Minibinder variants against a protein tyrosine phosphatase

The target is a protein tyrosine phosphatase, an enzyme that removes phosphate from tyrosine residues. The binding site consists mostly of loops, with a few residues from helices, and mixes hydrophobic, polar and charged side chains.

Target sequence: MRILMLCLGNICRSPLAEGILRNKIGNRNIEVDSAGTNGLHVGELPDPRSIEIAELNNIDITDQRSRKFITEDFDTFDAIYVMDSGNYNTVMDLARNHKDQYKVELIMNLVSPGMNQNVPDPYYGGKDGFHHVFEMLDRATDKIIEDYDRRNG

Starting minibinder, 91 residues: GHKRLDLPSFIRQAEQFAADYAAAGQKEKSQYAGELVTAFQLMNREQDAGEMESGNYKRGREESKKILKVLIEQTPLNAEEARRILEEVEQ

Predicted starting complex, target first:
């Protein structure tokens, strides 16, 4: 199962989501990557505040570099989890057909189905925003693992 | 220290960019212009509070420069106006 985590810049939220899920995969047949809907940060490390919160939880995300989402990602990945409604709308506009569209979901709908809850962008906030984002993504990635185990158990 | 900017004027210009790009069918550029409005609004709040050395002011400044450069590169629409704003932000 191939999973893409997607946010705006691929420096704060989606690198955390990728790192957290990768840390939980174990020997499961799951692959995870991340990307951004704009390209303003391509080639950059994750935000230092995301690196810090990951480190506090024994997760190293410093091998990641920001990249822009491309249409080929619809072919490469089985599921595309977006962080907020803005990300969702941007990716849905790039979808070529219903097959592409069915791959796209708000990540927090795994935790609270149908609520369309956003993972807020912490970029212009303080450290508390990064802790909150980590906790949300930790719960969402637990649901990814639980759903996988239910289907393959 | 950075010079104080006429951020209320920059906000109004960025809002006009968003509208102009949407009217021209340039949806991605209109979305970038919306992100520019957000960056300038946060910079304006910090500037009015006397916090021009804050992390948020600096992040807003860097984000606005990146957005303006992308808009200037990708479309001639509003490019001269975008360039004038970029020059002021870079000072």

All structures here come from modelling, and the effects on binding are computed from them, not measured.

The starting binder meets the target with its second and third helices. Among the contacts of helix 2, K27 and E28 pair with target D93 and K68, Y32 and E35 lie around target N38, and L42 touches target Y124. On helix 3, N56 and R59 also reach target Y124, E63 meets target H41, and K66 and I67 rest against target L40. Each trial makes one change to the template, meaning the best design so far, and is compared with it.

The first trial changes Q to R at position 31, on helix 2, and the variant is predicted to bind more tightly. The glutamine only grazes target T90. Arginine lies against T90 and forms a salt bridge with target D93, while binder E63 picks up a contact with target Y123. The longer, positive side chain seems well suited to reaching the aspartate. R31 joins the template.

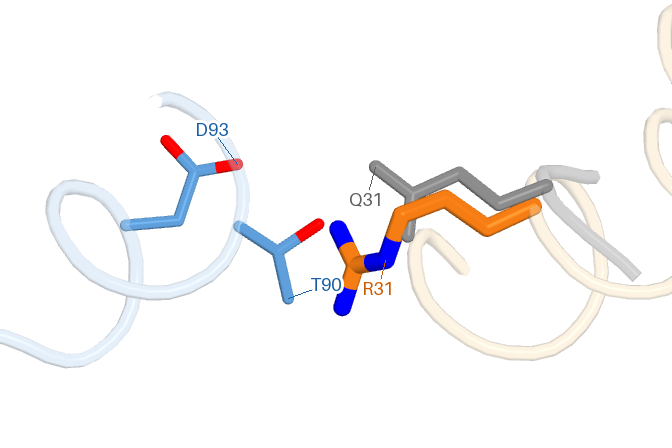
Q to R at position 31 beside target T90 and D93, with the old side chain gray, the new one orange and target residues blue. Only one of the repeated predictions is pictured each time, with dashes for its possible hydrogen bonds; a bond that most other predictions lack is treated as absent in the text.

Changing Y to K at position 32 gives a large predicted loss. In the template, the tyrosine covers target N38 and L40 and hydrogen-bonds to the backbone of target G39. The lysine variant cannot be placed reliably on the target, so its contacts are unknown. A flexible, charged chain is probably a poor substitute for a flat ring on this loop.

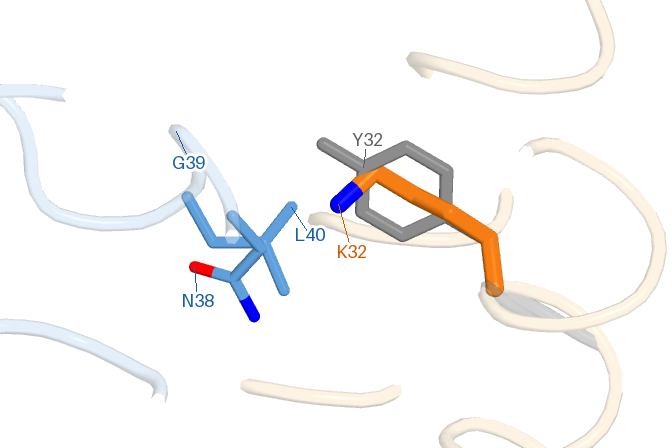
Y to K at position 32, laid onto the template's pose, with target N38, G39 and L40.

With I to W at position 67, on helix 3, the design is expected to be a much weaker binder. The isoleucine makes a hydrophobic contact with target L40, whereas the tryptophan variant yields no dependable model of the complex. Tryptophan is also hydrophobic, so the likely difficulty is its size or shape.

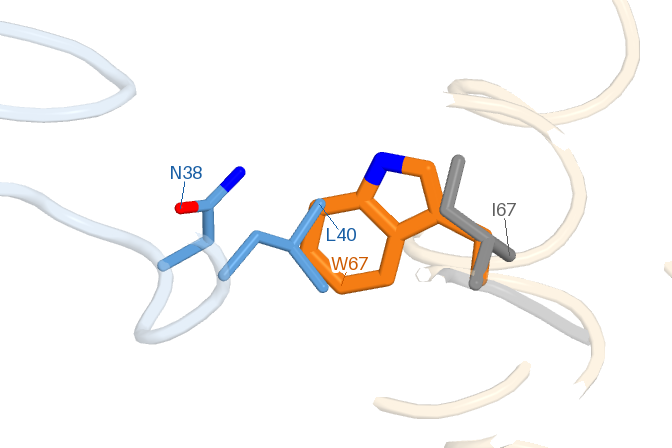
I to W at position 67, overlaid on the template's pose, near target N38 and L40.

Next, I to S at position 67 is predicted to impair binding severely. Its bound arrangement is likewise uncertain. Serine is small and polar, with little surface to offer target L40, which suggests that avoiding bulk is not enough and that the nonpolar contact itself matters.

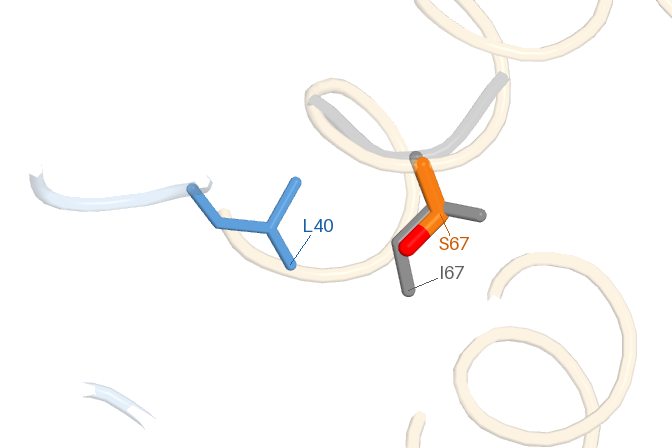
I to S at position 67, placed in the template's pose, with target L40.

On helix 2, E to S at position 35 brings a predicted loss. The glutamate extends to target L8 and hydrogen-bonds to target N38. Serine, apparently too short to reach either, holds no lasting contact with the target. Binder K66 also loses its hydrogen bond to the backbone of target L40, so the effect spreads to the neighbouring helix.

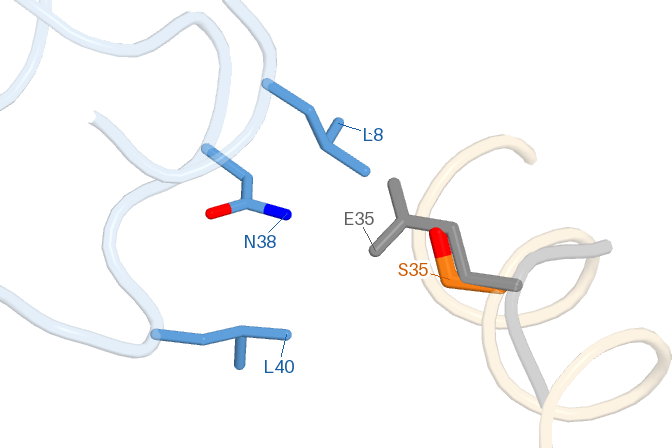
E to S at position 35, with target L8, N38 and L40.

The change from K to M at position 29, also on helix 2, is predicted to improve binding. Neither residue has a persistent contact with the target, although binder T38 now settles against target Y124. Direct contacts at position 29 do not explain the gain, which may come from a shift in how the helix sits. M29 is carried forward alongside R31.

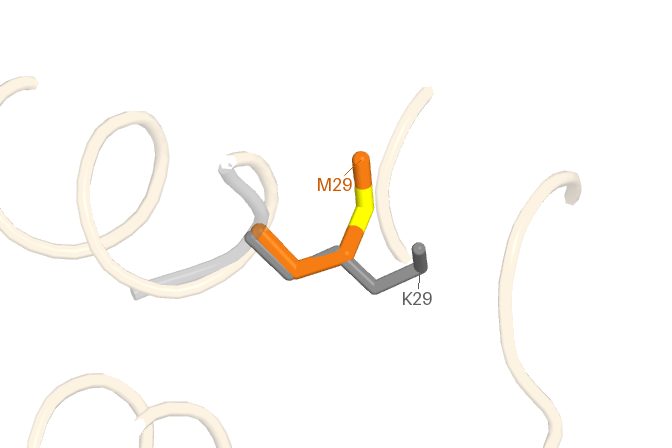
K to M at position 29, with no target residue near enough to draw.

A variant with Y to W at position 32 is predicted to bind far more weakly. Tryptophan still lies over target N38 and L40, but the hydrogen bond to the backbone of target G39 is gone. An aromatic ring alone thus appears insufficient. The tyrosine's hydroxyl, its smaller outline or both may be needed for a close fit.

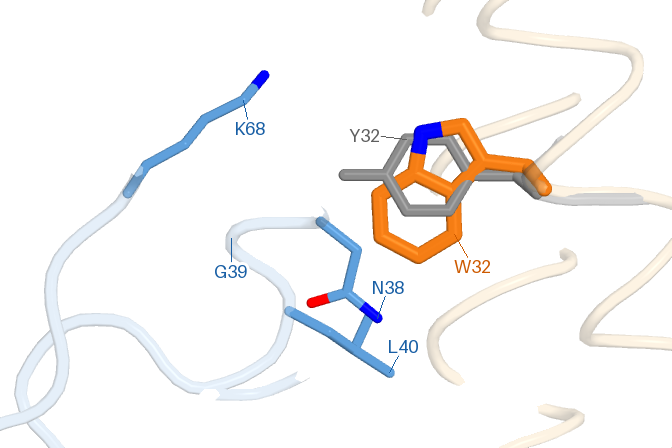
Y to W at position 32, with target N38, G39, L40 and K68.

For E to A at position 28, the result is a large predicted loss. The glutamate forms a salt bridge with target K68, and alanine puts no contact in its place. Binder Y32 also moves its hydrogen bond from the backbone of target G39 to that of N38. The missing charge pair is the simplest explanation, though the shift at Y32 may contribute.

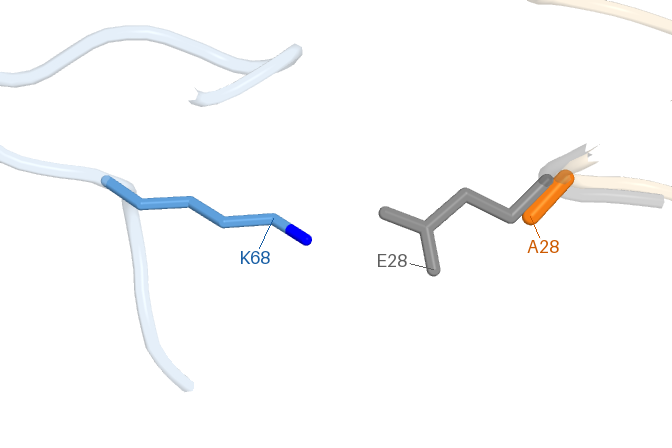
E to A at position 28, with target K68.

Changing R to W at position 31 is expected to make a much weaker binder. Tryptophan touches target T90, D93 and L94, but it cannot form the arginine's salt bridge with D93. Taken with the earlier glutamine, this suggests that complementing the aspartate's charge is worth more here than covering extra surface.

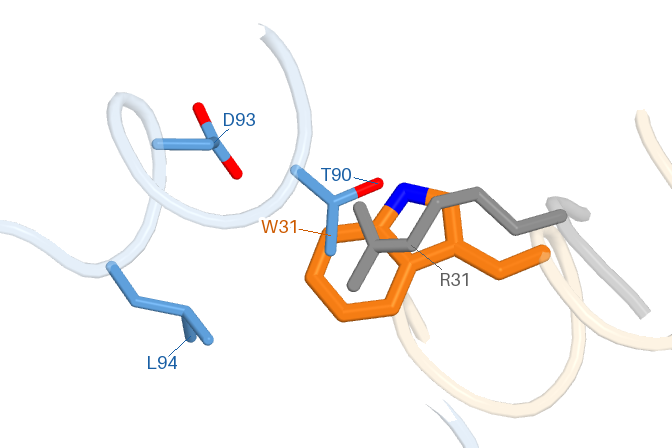
R to W at position 31, with target T90, D93 and L94.

On helix 3, N to R at position 56 is predicted to impair binding. The asparagine both touches target Y124 and hydrogen-bonds to its backbone. Arginine keeps the touch but loses the bond, and binder T38 no longer rests on Y124. Binder R59 gains a hydrogen bond to the backbone of target G125, which seemingly does not make up for the short amide's fit.

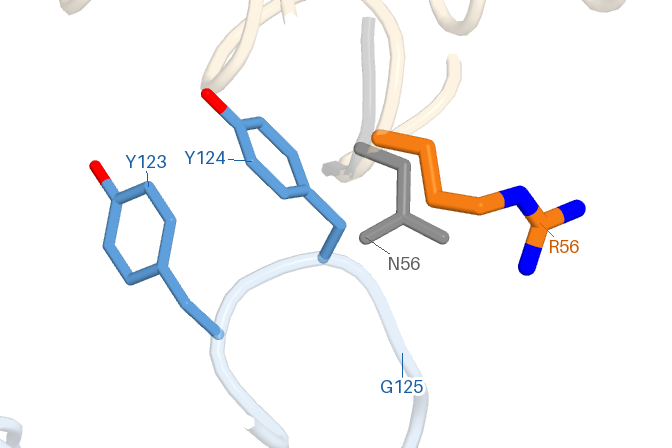
N to R at position 56, with target Y123, Y124 and G125.

With E to S at position 63, the design is predicted to bind more weakly. The glutamate hydrogen-bonds to target H41 and lies against both H41 and target Y123. Serine trades these contacts for a hydrogen bond to target Y124. The longer side chain probably does better because it spans two separate loops of the site.

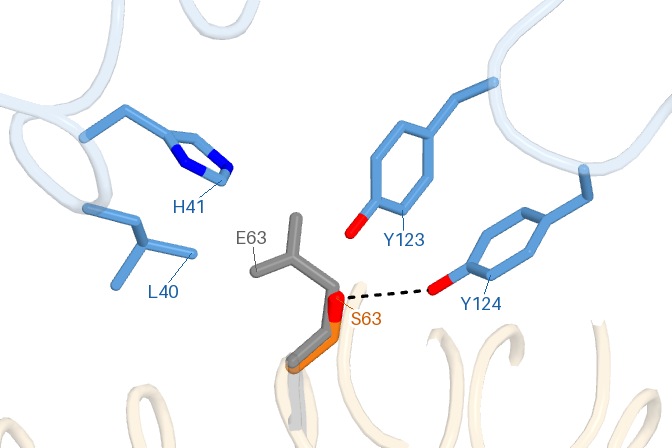
E to S at position 63, with target L40, H41, Y123 and Y124.

On helix 1, P to A at position 8 leaves predicted binding about the same. Neither residue engages the target in a sustained way. Alanine generally suits a helix better than proline does, but no clear benefit appears here, and the template keeps P8.

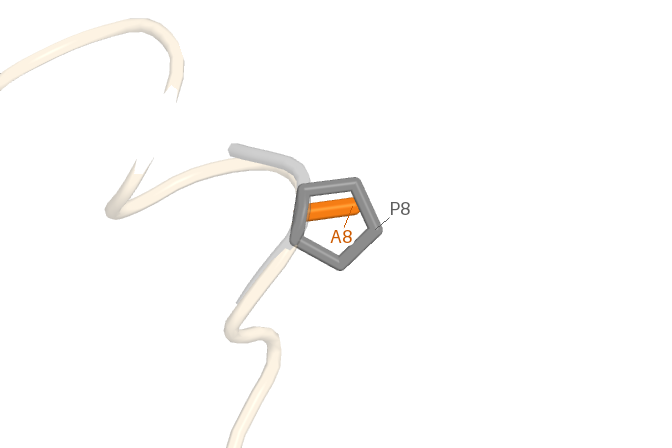
P to A at position 8, with no target residue close enough to show.

The trial of I to N at position 67 ends in a large predicted loss. Asparagine is close to isoleucine in size but polar, and no trustworthy bound structure emerges for it. Together with tryptophan and serine, it suggests that target L40 calls for a partner here that is both hydrophobic and moderate in size.

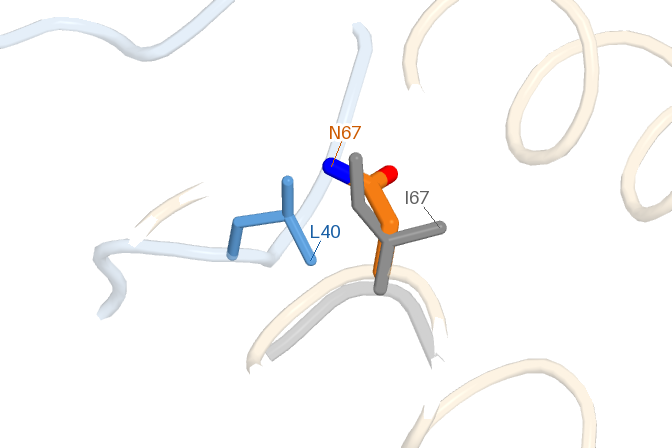
I to N at position 67, superimposed on the template's pose, with target L40.

A design with G to L at position 60, on helix 3, is expected to be a weaker binder. The glycine only brushes target Y124. Leucine establishes no stable contact of its own, and binder T38 and R59 both lose their contact with Y124. The added bulk may disturb how the two helices gather around this tyrosine.

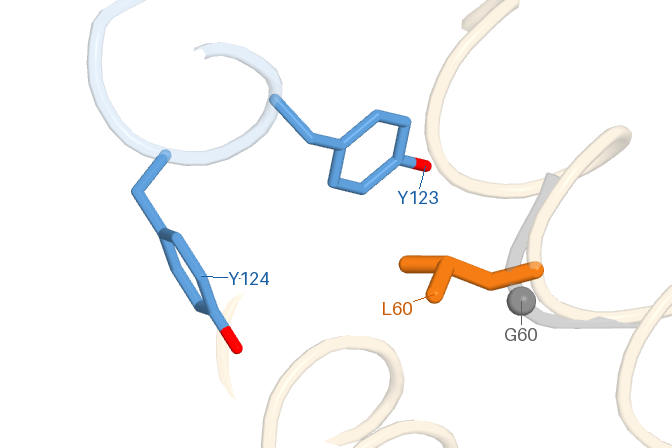
G to L at position 60, with target Y123 and Y124.

On helix 2, L to A at position 42 gives a large predicted gain. Leucine and alanine both touch target Y124, so the contacts alone do not account for the difference. One possibility is that a methyl group lets the tyrosine sit comfortably where the larger leucine crowds it. A42 enters the template, joining M29 and R31.

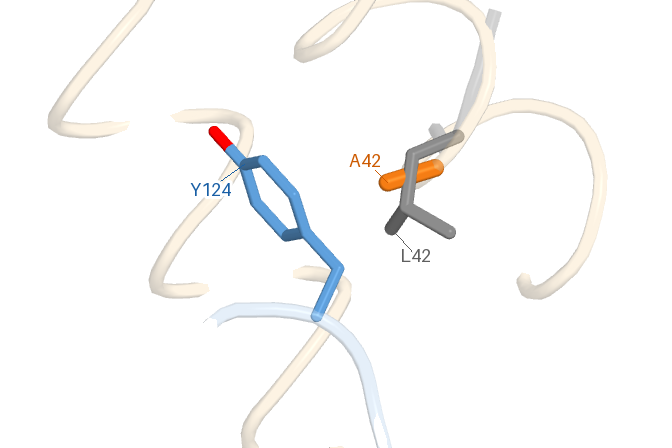
L to A at position 42, with target Y124.

From this template, A to R at position 42 is predicted to impair binding greatly. The alanine sits against target Y124, while modelling gives no convincing placement for the arginine variant. Alanine's advantage over both leucine and arginine is consistent with limited room, and arginine's charge may add to the cost.

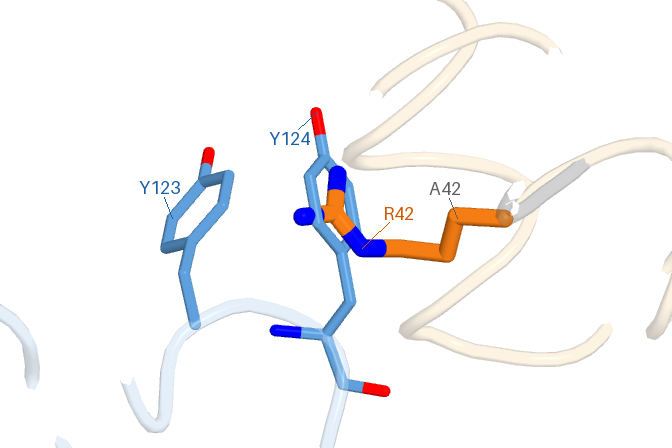
A to R at position 42, laid onto the template's pose, with target Y123 and Y124.

With A to L at position 39, a turn away on helix 2, the variant is predicted to bind much more weakly. The alanine is only just in contact with target Y124. Leucine meets it more fully, but binder T38 and R59 lose their hold on Y124, and R59 also loses its hydrogen bond to the backbone of target Y123. The new contact appears to displace a better arrangement, and A39 stays.

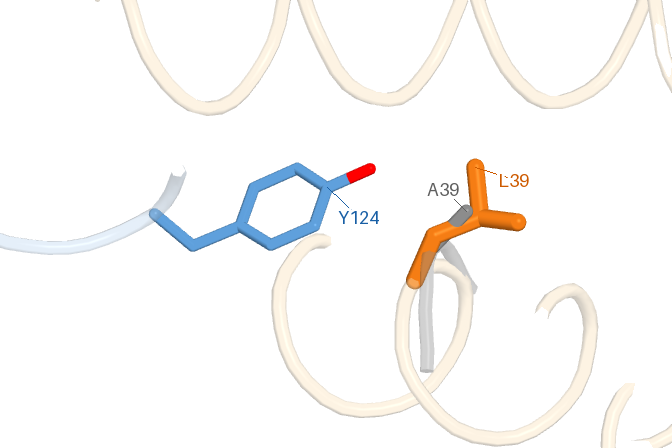
A to L at position 39, with target Y124.

The best design overall carries K to M at position 29, Q to R at position 31 and L to A at position 42. It is predicted to bind far more tightly than the starting design, and its interface is modelled with confidence.

Final sequence: GHKRLDLPSFIRQAEQFAADYAAAGQKEMSRYAGELVTAFQAMNREQDAGEMESGNYKRGREESKKILKVLIEQTPLNAEEARRILEEVEQ

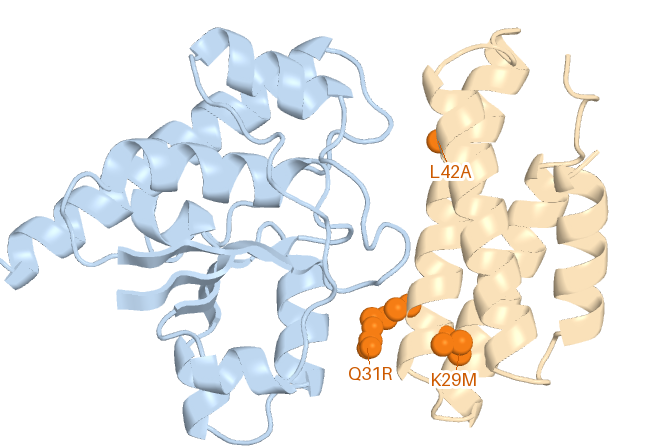
The whole final complex, with the target pale blue, the binder pale orange and the side chains that differ from the start as orange spheres.

Against this target, the predictions favor matched charges on binder helix 2: an acidic residue at position 28 for target K68 and arginine at 31 for target D93. Along the target loop from N38 to H41, they favor tyrosine at binder position 32, the reach of glutamate at 35 and 63, and a medium-sized hydrophobic residue, isoleucine, at 67. Methionine is preferred to lysine at 29, apparently for indirect reasons.

Around target Y124, the predictions favor leaving room, with alanine at binder positions 39 and 42, glycine at 60, and asparagine at 56 to bond to the target backbone. Binder T38 and R59 also touch this tyrosine, and K66 meets target L40 and E44, although no trial changes these three. The things to avoid are added bulk near target Y124, the loss of the salt bridge at binder position 28 or 31, serine in place of the glutamates at 35 and 63, and replacements at 32 or 67 that match only the size or only the hydrophobic character of the original residue.